# Side-chain changes in a nanobody against a DUF2524 family protein

The starting design was a 119-residue nanobody that lay across a largely helical face of its target, a DUF2524 family protein from Aquibacillus, using its framework as well as its CDR loops. All structures and binding effects described here were computed, not measured.

Target sequence (possibly one domain of the protein): MKGNNISSSHDQTQLTQAQQSILHLQHAITQAQSNPNAEANLDAQINQALERAERSLTQSEQTTENQQALDFHRRELEQLKSSYQELKGNL

Starting nanobody: EVQLVESGGGLVQPGGSLTLSCAASGFTVSSNSMAWYRQAPGKKRELVAGIFDDGRTAYMDSVKGRFTISRDNAKNSVYLQMNSLRAEDTAVYYCATTAPIRGLKTRVWGQGTLVTVSS

Predicted structure:
């Protein structure tokens, strides 16, 4: 039984990694919101977390069969990006 | 102030059922995406079920057909009906949303409610 293990393990790992990257990004943004004088190091951490989340979702889009869960995580990422842009731009 | 308060966790036998509740305050559940996550001992937190602001739902594969997410706009609450429970469903369950706090969309978590599925 080869195809099932390879497919299922890869698909689950990619979606799980995307989910974890989004949770890490959310944590970083929450820290910045709690400290209005966000420092350059925190801003760099948020940008790195954002890039990781984008890559993880892109990889999941190519591999996952659970499109509704992927769409849910994509929606979450877009909301966090908006929050960060608003925090950063003071719009 | 935005808050999420979970309830309904407990000890249940395999094959049993539980309903988890999540009461929201400080925002309207019908205008936001809402989700249930879970974290089992030694595992990473994972999405269980989500409901979009437009009413579409999403489920992780291992719970499809057994769990149902729903919302009650009059009570400003979200529910997770869990049927045919298995030992692997044992976890702390969290309600979550991304809601405006001081004009910024922020991830909000409840405190969690423990579900134990055991003989």
């Amino acid at each position: 039984m080869k195809g099932n293990n390879i497919s299922s393990s890869h698909d689950q790992t990619q979606l799980t990694q995307a989910q974890q990257s989004i949770l890490h990004l959310q944590h970083a943004i929450t820290q910045a919101q709690s400290n209005p004088n966000a420092e350059a190091n925190l801003d760099a951490q948020i940008n790195q977390a954002l890039e990781r989340a984008e890559r993880s979702l892109t990889q999941s889009e190519q591999t996952t069969e659970n499109q509704q869960a992927l769409d849910f995580h994509r929606r979450e990422l877009e909301q966090l990006k908006s929050s960060y842009q608003e925090l950063k731009g003071n719009l | 102030e935005v808050q999420l308060v979970e309830s309904g966790g407990g000890l249940v036998q395999p094959g049993g059922s539980l309903t988890l509740s999540c009461a929201a305050s400080g925002f309207t559940v019908s205008s936001n995406s809402m989700a249930w996550y879970r974290q089992a001992p030694g595992k990473k937190r994972e999405l269980v079920a989500g409901i979009f602001d437009d009413g579409r739902t999403a489920y992780m594969d291992s719970v499809k057909g057994r769990f149902t997410i729903s919302r009650d706009n009059a009570k400003n609450s979200v529910y997770l009906q869990m049927n045919s429970l298995r030992a692997e469903d044992t976890a702390v369950y969290y309600c979550a949303t991304t809601a405006p706090i001081r004009g910024l969309k922020t991830r909000v978590w409840g405190q969690g409610t423990l579900v134990t599925v055991s003989s």

Numbering is sequential along each chain and follows no antibody scheme. The binder's Ser33, Ala35, Leu47 and Phe52 gathered around target Phe72, while its Tyr37 hydrogen-bonded to target Glu76. CDR2 ran along the target from Asn66 to Arg75, and CDR3 reached target Gln26, Gln33, Gln79 and Ser83. Each variant was compared with its parent, the best design up to that point.

## D53S

D53S, in CDR2, was predicted to be strongly deleterious. Asp53 had formed a salt bridge with target Arg75, and with serine the nanobody could not be placed reliably. Losing the charge pair was the likely cause.

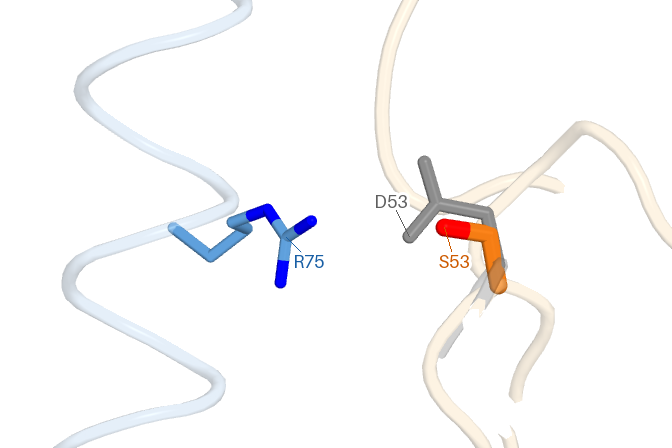
D53S beside target Arg75, with the old side chain in gray, the new one in orange and the target residue in blue. The close-ups each come from a single predicted structure, whose polar contacts are dashed; the description keeps to bonds found in a majority of the models.

## R107Q

In CDR3, R107Q was predicted to be neutral. Glutamine kept the packing against target Gln26 but gave up arginine's salt bridge to target Glu76. Either that bridge contributed little, or new contacts elsewhere, such as binder Met60 against target Leu15, made up for it.

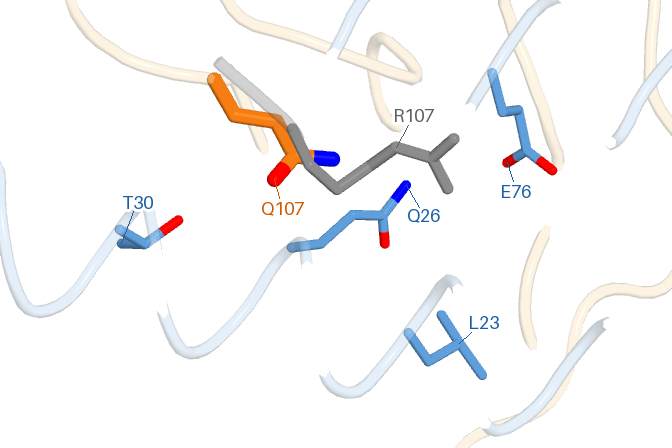
R107Q with target Leu23, Gln26, Thr30 and Glu76.

## S33N

The CDR1 change S33N was predicted to be harmless, though no help. Serine and asparagine both rested against target Phe72, suggesting that either small polar residue could serve.

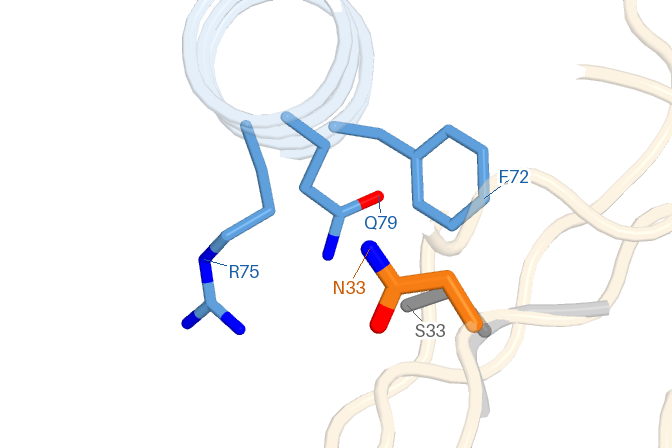
S33N with target Phe72, Arg75 and Gln79.

## K105V

K105V, in CDR3, was expected to leave affinity about the same. A backbone hydrogen bond to target Ser83 gave way to valine packing against target Gln33, apparently an even trade. The starting design remained the parent.

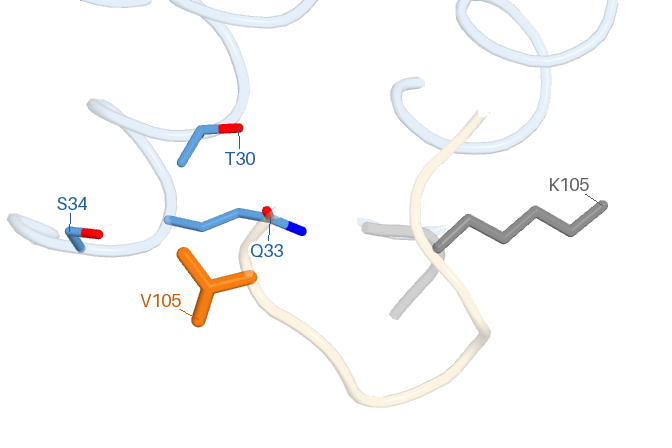
K105V near target Thr30, Gln33 and Ser34, with the old binder laid onto the new pose.

## R107Y

The modelled interface improved with R107Y, and this variant became the parent. Tyrosine lost the salt bridge to target Glu76, kept the contact with target Gln26 and added one with target Leu80. Binder Met60 also met target Leu15, but it had done so with the neutral glutamine too, so the ring's broader packing surface was the likelier source of the gain.

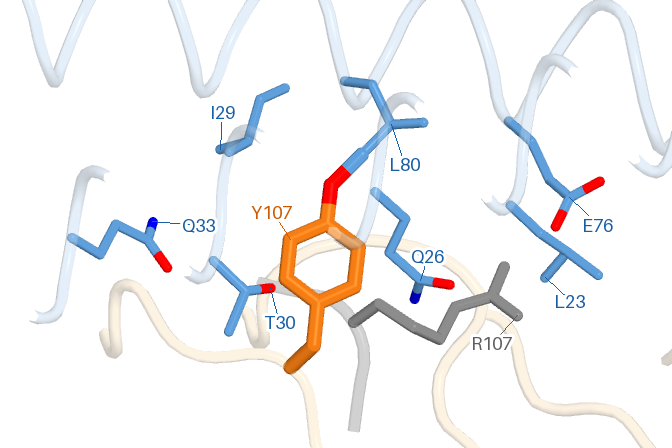
R107Y among target residues including Gln26, Glu76 and Leu80.

## T98D

T98D, near the start of CDR3, was computed to be unfavorable. In this parent, threonine lay against target Phe72 and Glu76. Aspartate instead touched and hydrogen-bonded to target Gln79, and binder Tyr107 lost its contact with target Leu80. A carboxylate was probably a poor neighbor for the target's acidic Glu76.

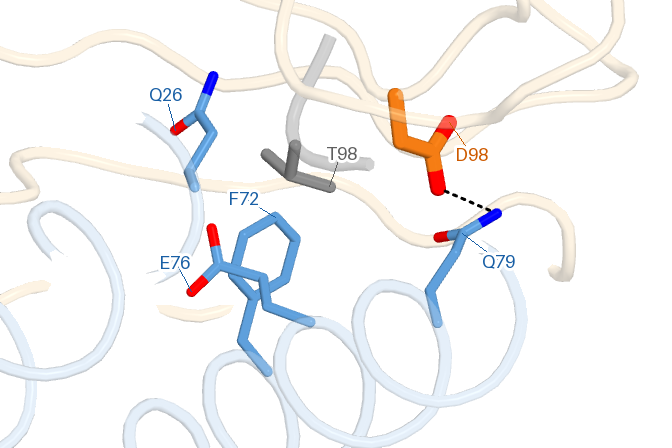
T98D with target Gln26, Phe72, Glu76 and Gln79.

## A58S

A58S, in CDR2, was predicted to be very harmful. The alanine had nestled against target Gln68 and Phe72, whereas the serine variant yielded no dependable binding arrangement. Burying a hydroxyl without a partner may have been costly, but there was no reliable structure in which to check this.

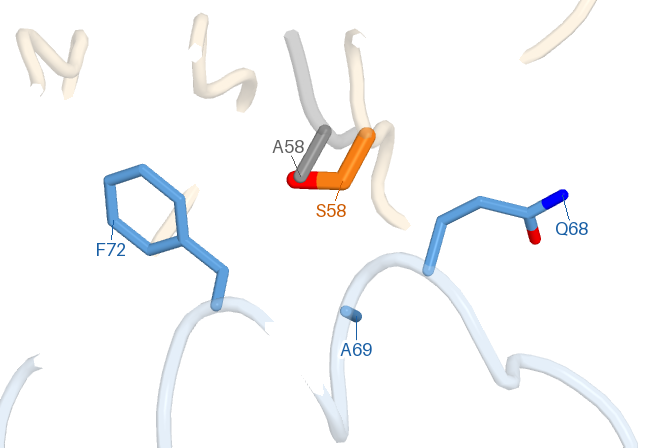
A58S with target Gln68, Ala69 and Phe72.

## K105A

K105A was predicted to be beneficial and was carried forward alongside R107Y. In the parent, lysine touched target Gln33 and formed a salt bridge with target Glu86. Alanine instead made a backbone hydrogen bond to target Ser83, while neighboring binder Thr106 gained hydrogen bonds to target Gln26 and Thr30. The small side chain may have let the loop settle in a way that valine had not.

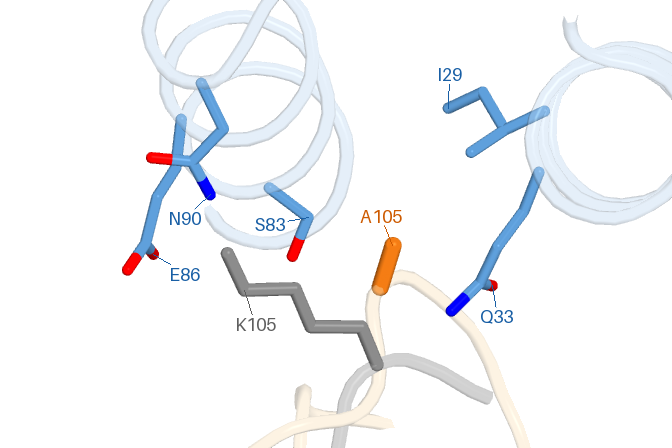
K105A among target residues including Gln33, Ser83 and Glu86.

## F52Y

Adding a hydroxyl in CDR2 through F52Y was expected to reduce affinity. Phenylalanine had packed against target Asp71, Phe72 and Arg75. Tyrosine hydrogen-bonded to the target backbone at Asp71 and Phe72 but lost the Asp71 packing, and binder Thr106 lost its bond to the backbone of target Gln26. Helical backbone groups are usually already paired, so the new bonds may not have repaid the cost of stripping water from the hydroxyl.

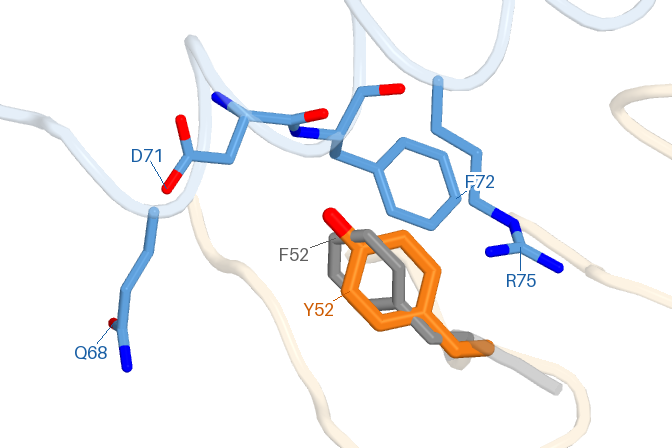
F52Y with target Gln68, Asp71, Phe72 and Arg75.

## T98L

T98L was computed to be favorable and joined the parent. Where threonine had touched target Phe72 and Glu76, leucine lay against target Glu76 and Gln79, plausibly covering their aliphatic stems without the repulsion an aspartate would bring.

The binding pose also shifted. On the binder, Ser33 regained target Phe72, and Tyr37 exchanged target Leu23 for Gln19 and His73, while framework backbone bonds to target Gln19 and Gln20 were lost. The benefit may therefore have come partly from this reseating.

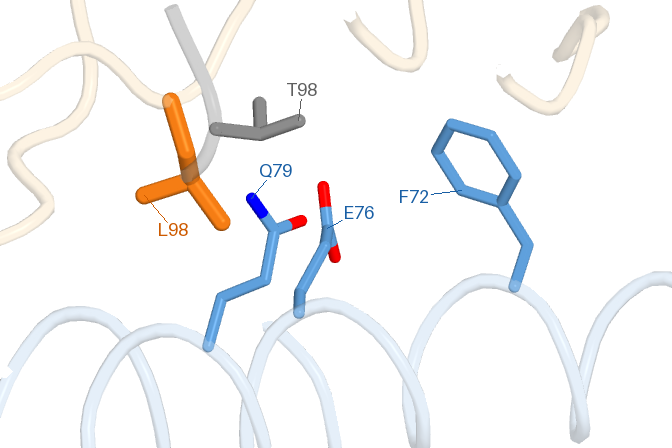
T98L with target Phe72, Glu76 and Gln79.

## L98A

The modelled interface deteriorated sharply with L98A, so leucine stayed. Alanine touched target Phe72 and Glu76, as threonine had, but did not reach target Gln79. Binder Tyr37 lost target His73, and binder Glu46 lost its hold on target Gln12. This suggested that leucine's bulk helped sustain the shifted pose.

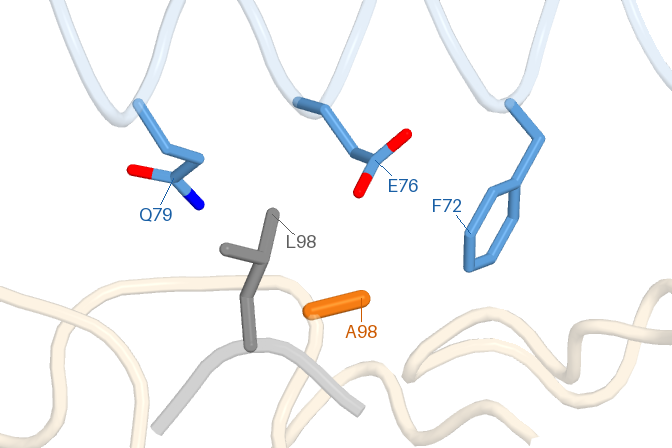
L98A with target Phe72, Glu76 and Gln79.

## Y59F

Y59F, in CDR2, was predicted to be neutral and was not kept. Both residues hydrogen-bonded to target Asn66 through their backbone, which presumably made the tyrosine hydroxyl dispensable.

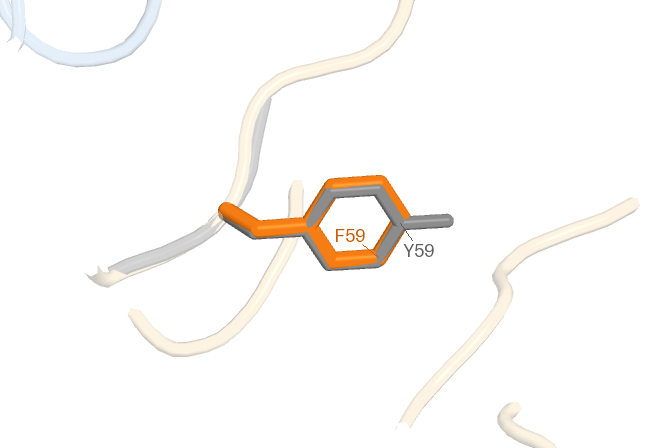
Y59F, with no target residue close enough to be drawn.

## G50V

G50V, also in CDR2, was computed to be highly unfavorable. Glycine had only grazed target Phe72, and valine packed against it. Although binder Arg56 gained a salt bridge to target Asp71, the framework lost contacts with target Gln12 and His73. Valine probably occupied room that the target's ring needed, disturbing the surrounding fit.

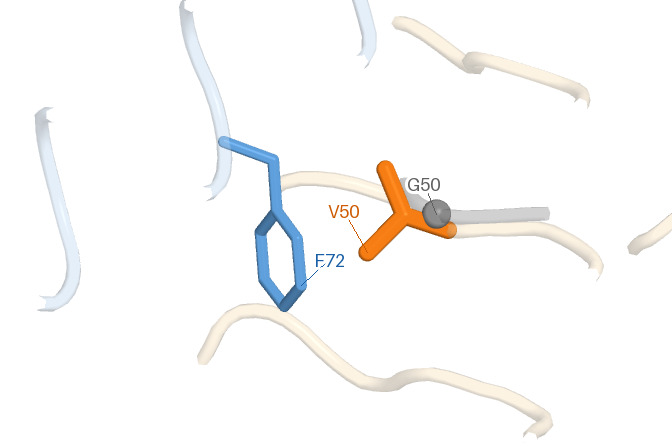
G50V beside target Phe72.

## F52T

Affinity was expected to change little with F52T, and the parent kept phenylalanine. Threonine still touched target Phe72 and Arg75, though not Asp71, and contacts elsewhere were both gained and lost. An aromatic ring thus seemed optional here, and the smaller residue was better tolerated than the longer tyrosine had been in an earlier parent.

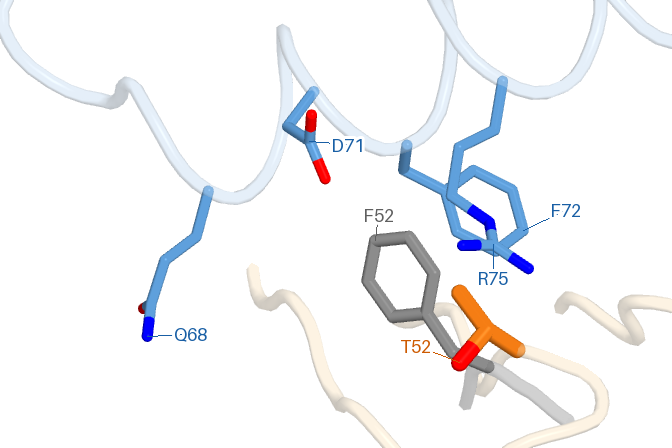
F52T with target Gln68, Asp71, Phe72 and Arg75.

## Y107H

Y107H was predicted to be severely deleterious. In the shifted pose, tyrosine hydrogen-bonded to target Gln19 and Glu76 and packed against target Ile22, Leu23 and Glu76. Histidine kept the Leu23 contact and the Glu76 bond and engaged target Gln26, but no longer reached Gln19 or Ile22. The shorter, more polar ring apparently could not span this mixed polar and hydrophobic site.

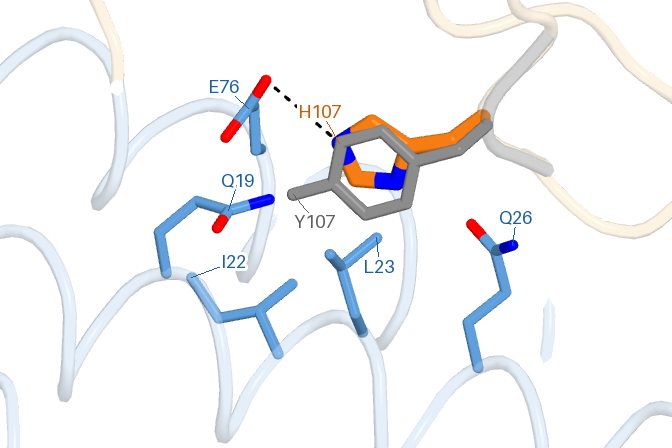
Y107H with target Gln19, Ile22, Leu23, Gln26 and Glu76.

## T106W

In CDR3, T106W was expected to reduce affinity greatly. Tryptophan extended threonine's contact with target Gln26 to target Ile29 and Gln33. However, binder Leu104 lost target Ile29 and Leu80, and binder Arg102 lost its backbone bond to target Gln33. The indole seemed to have displaced its own neighbors from surface they already covered well.

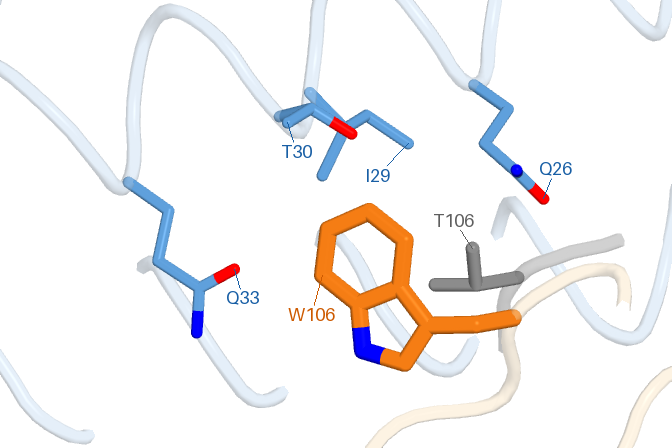
T106W with target Gln26, Ile29, Thr30 and Gln33.

## A105L

A105L was predicted to be very harmful. Leucine retained alanine's contact with target Gln79 and backbone bond to target Ser83, and added packing against that serine. Yet binder Leu104 lost target Leu80, and the framework lost contacts with target Gln12 and His73. The added bulk may have kept the loop from seating closely.

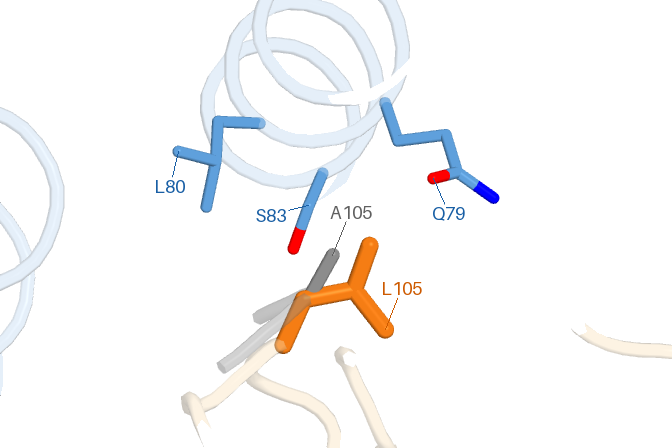
A105L with target Gln79, Leu80 and Ser83.

## T98L+K105A+R107Y and what the target wants

The best design of the series carried T98L+K105A+R107Y. It was computed to be far more favorable than the start, with a confidently modelled interface.

Final nanobody: EVQLVESGGGLVQPGGSLTLSCAASGFTVSSNSMAWYRQAPGKKRELVAGIFDDGRTAYMDSVKGRFTISRDNAKNSVYLQMNSLRAEDTAVYYCATLAPIRGLATYVWGQGTLVTVSS

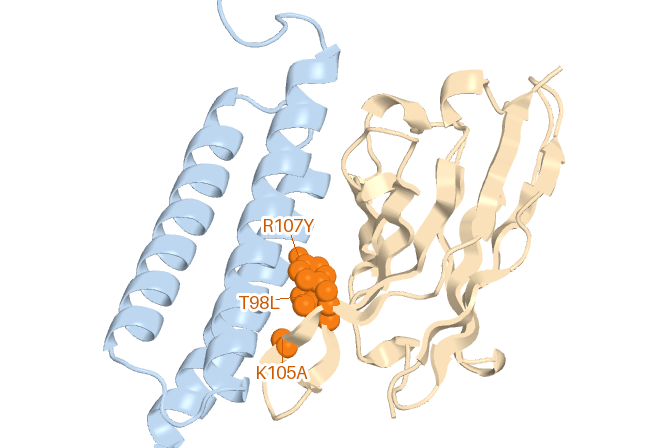
The final complex, with the target in pale blue, the binder in pale orange and the side chains of T98L+K105A+R107Y as orange spheres.

In the binder's CDR3, the predictions favored leucine at 98 against target Glu76 and Gln79, and tyrosine at 107 to pack against target Ile22 and Leu23 while bonding to target Gln19 and Glu76. They preferred alanine at 105 and threonine at 106, compact residues that left binder Leu104 against target Ile29, Leu80, Tyr84 and Leu87.

In CDR2, they favored aspartate at 53 opposite target Arg75, glycine at 50 beside target Phe72, and alanine at 58 against target Gln68. Binder positions 33, 52 and 59 were more forgiving, accepting asparagine, threonine and phenylalanine, respectively.

The predictions argued against bulk at binder positions 50, 105 and 106, aspartate or alanine at 98, histidine at 107, tyrosine at 52, and serine at 53 or 58. Larger side chains that gained local contacts while dislodging their neighbors were often modelled as the poorer choice.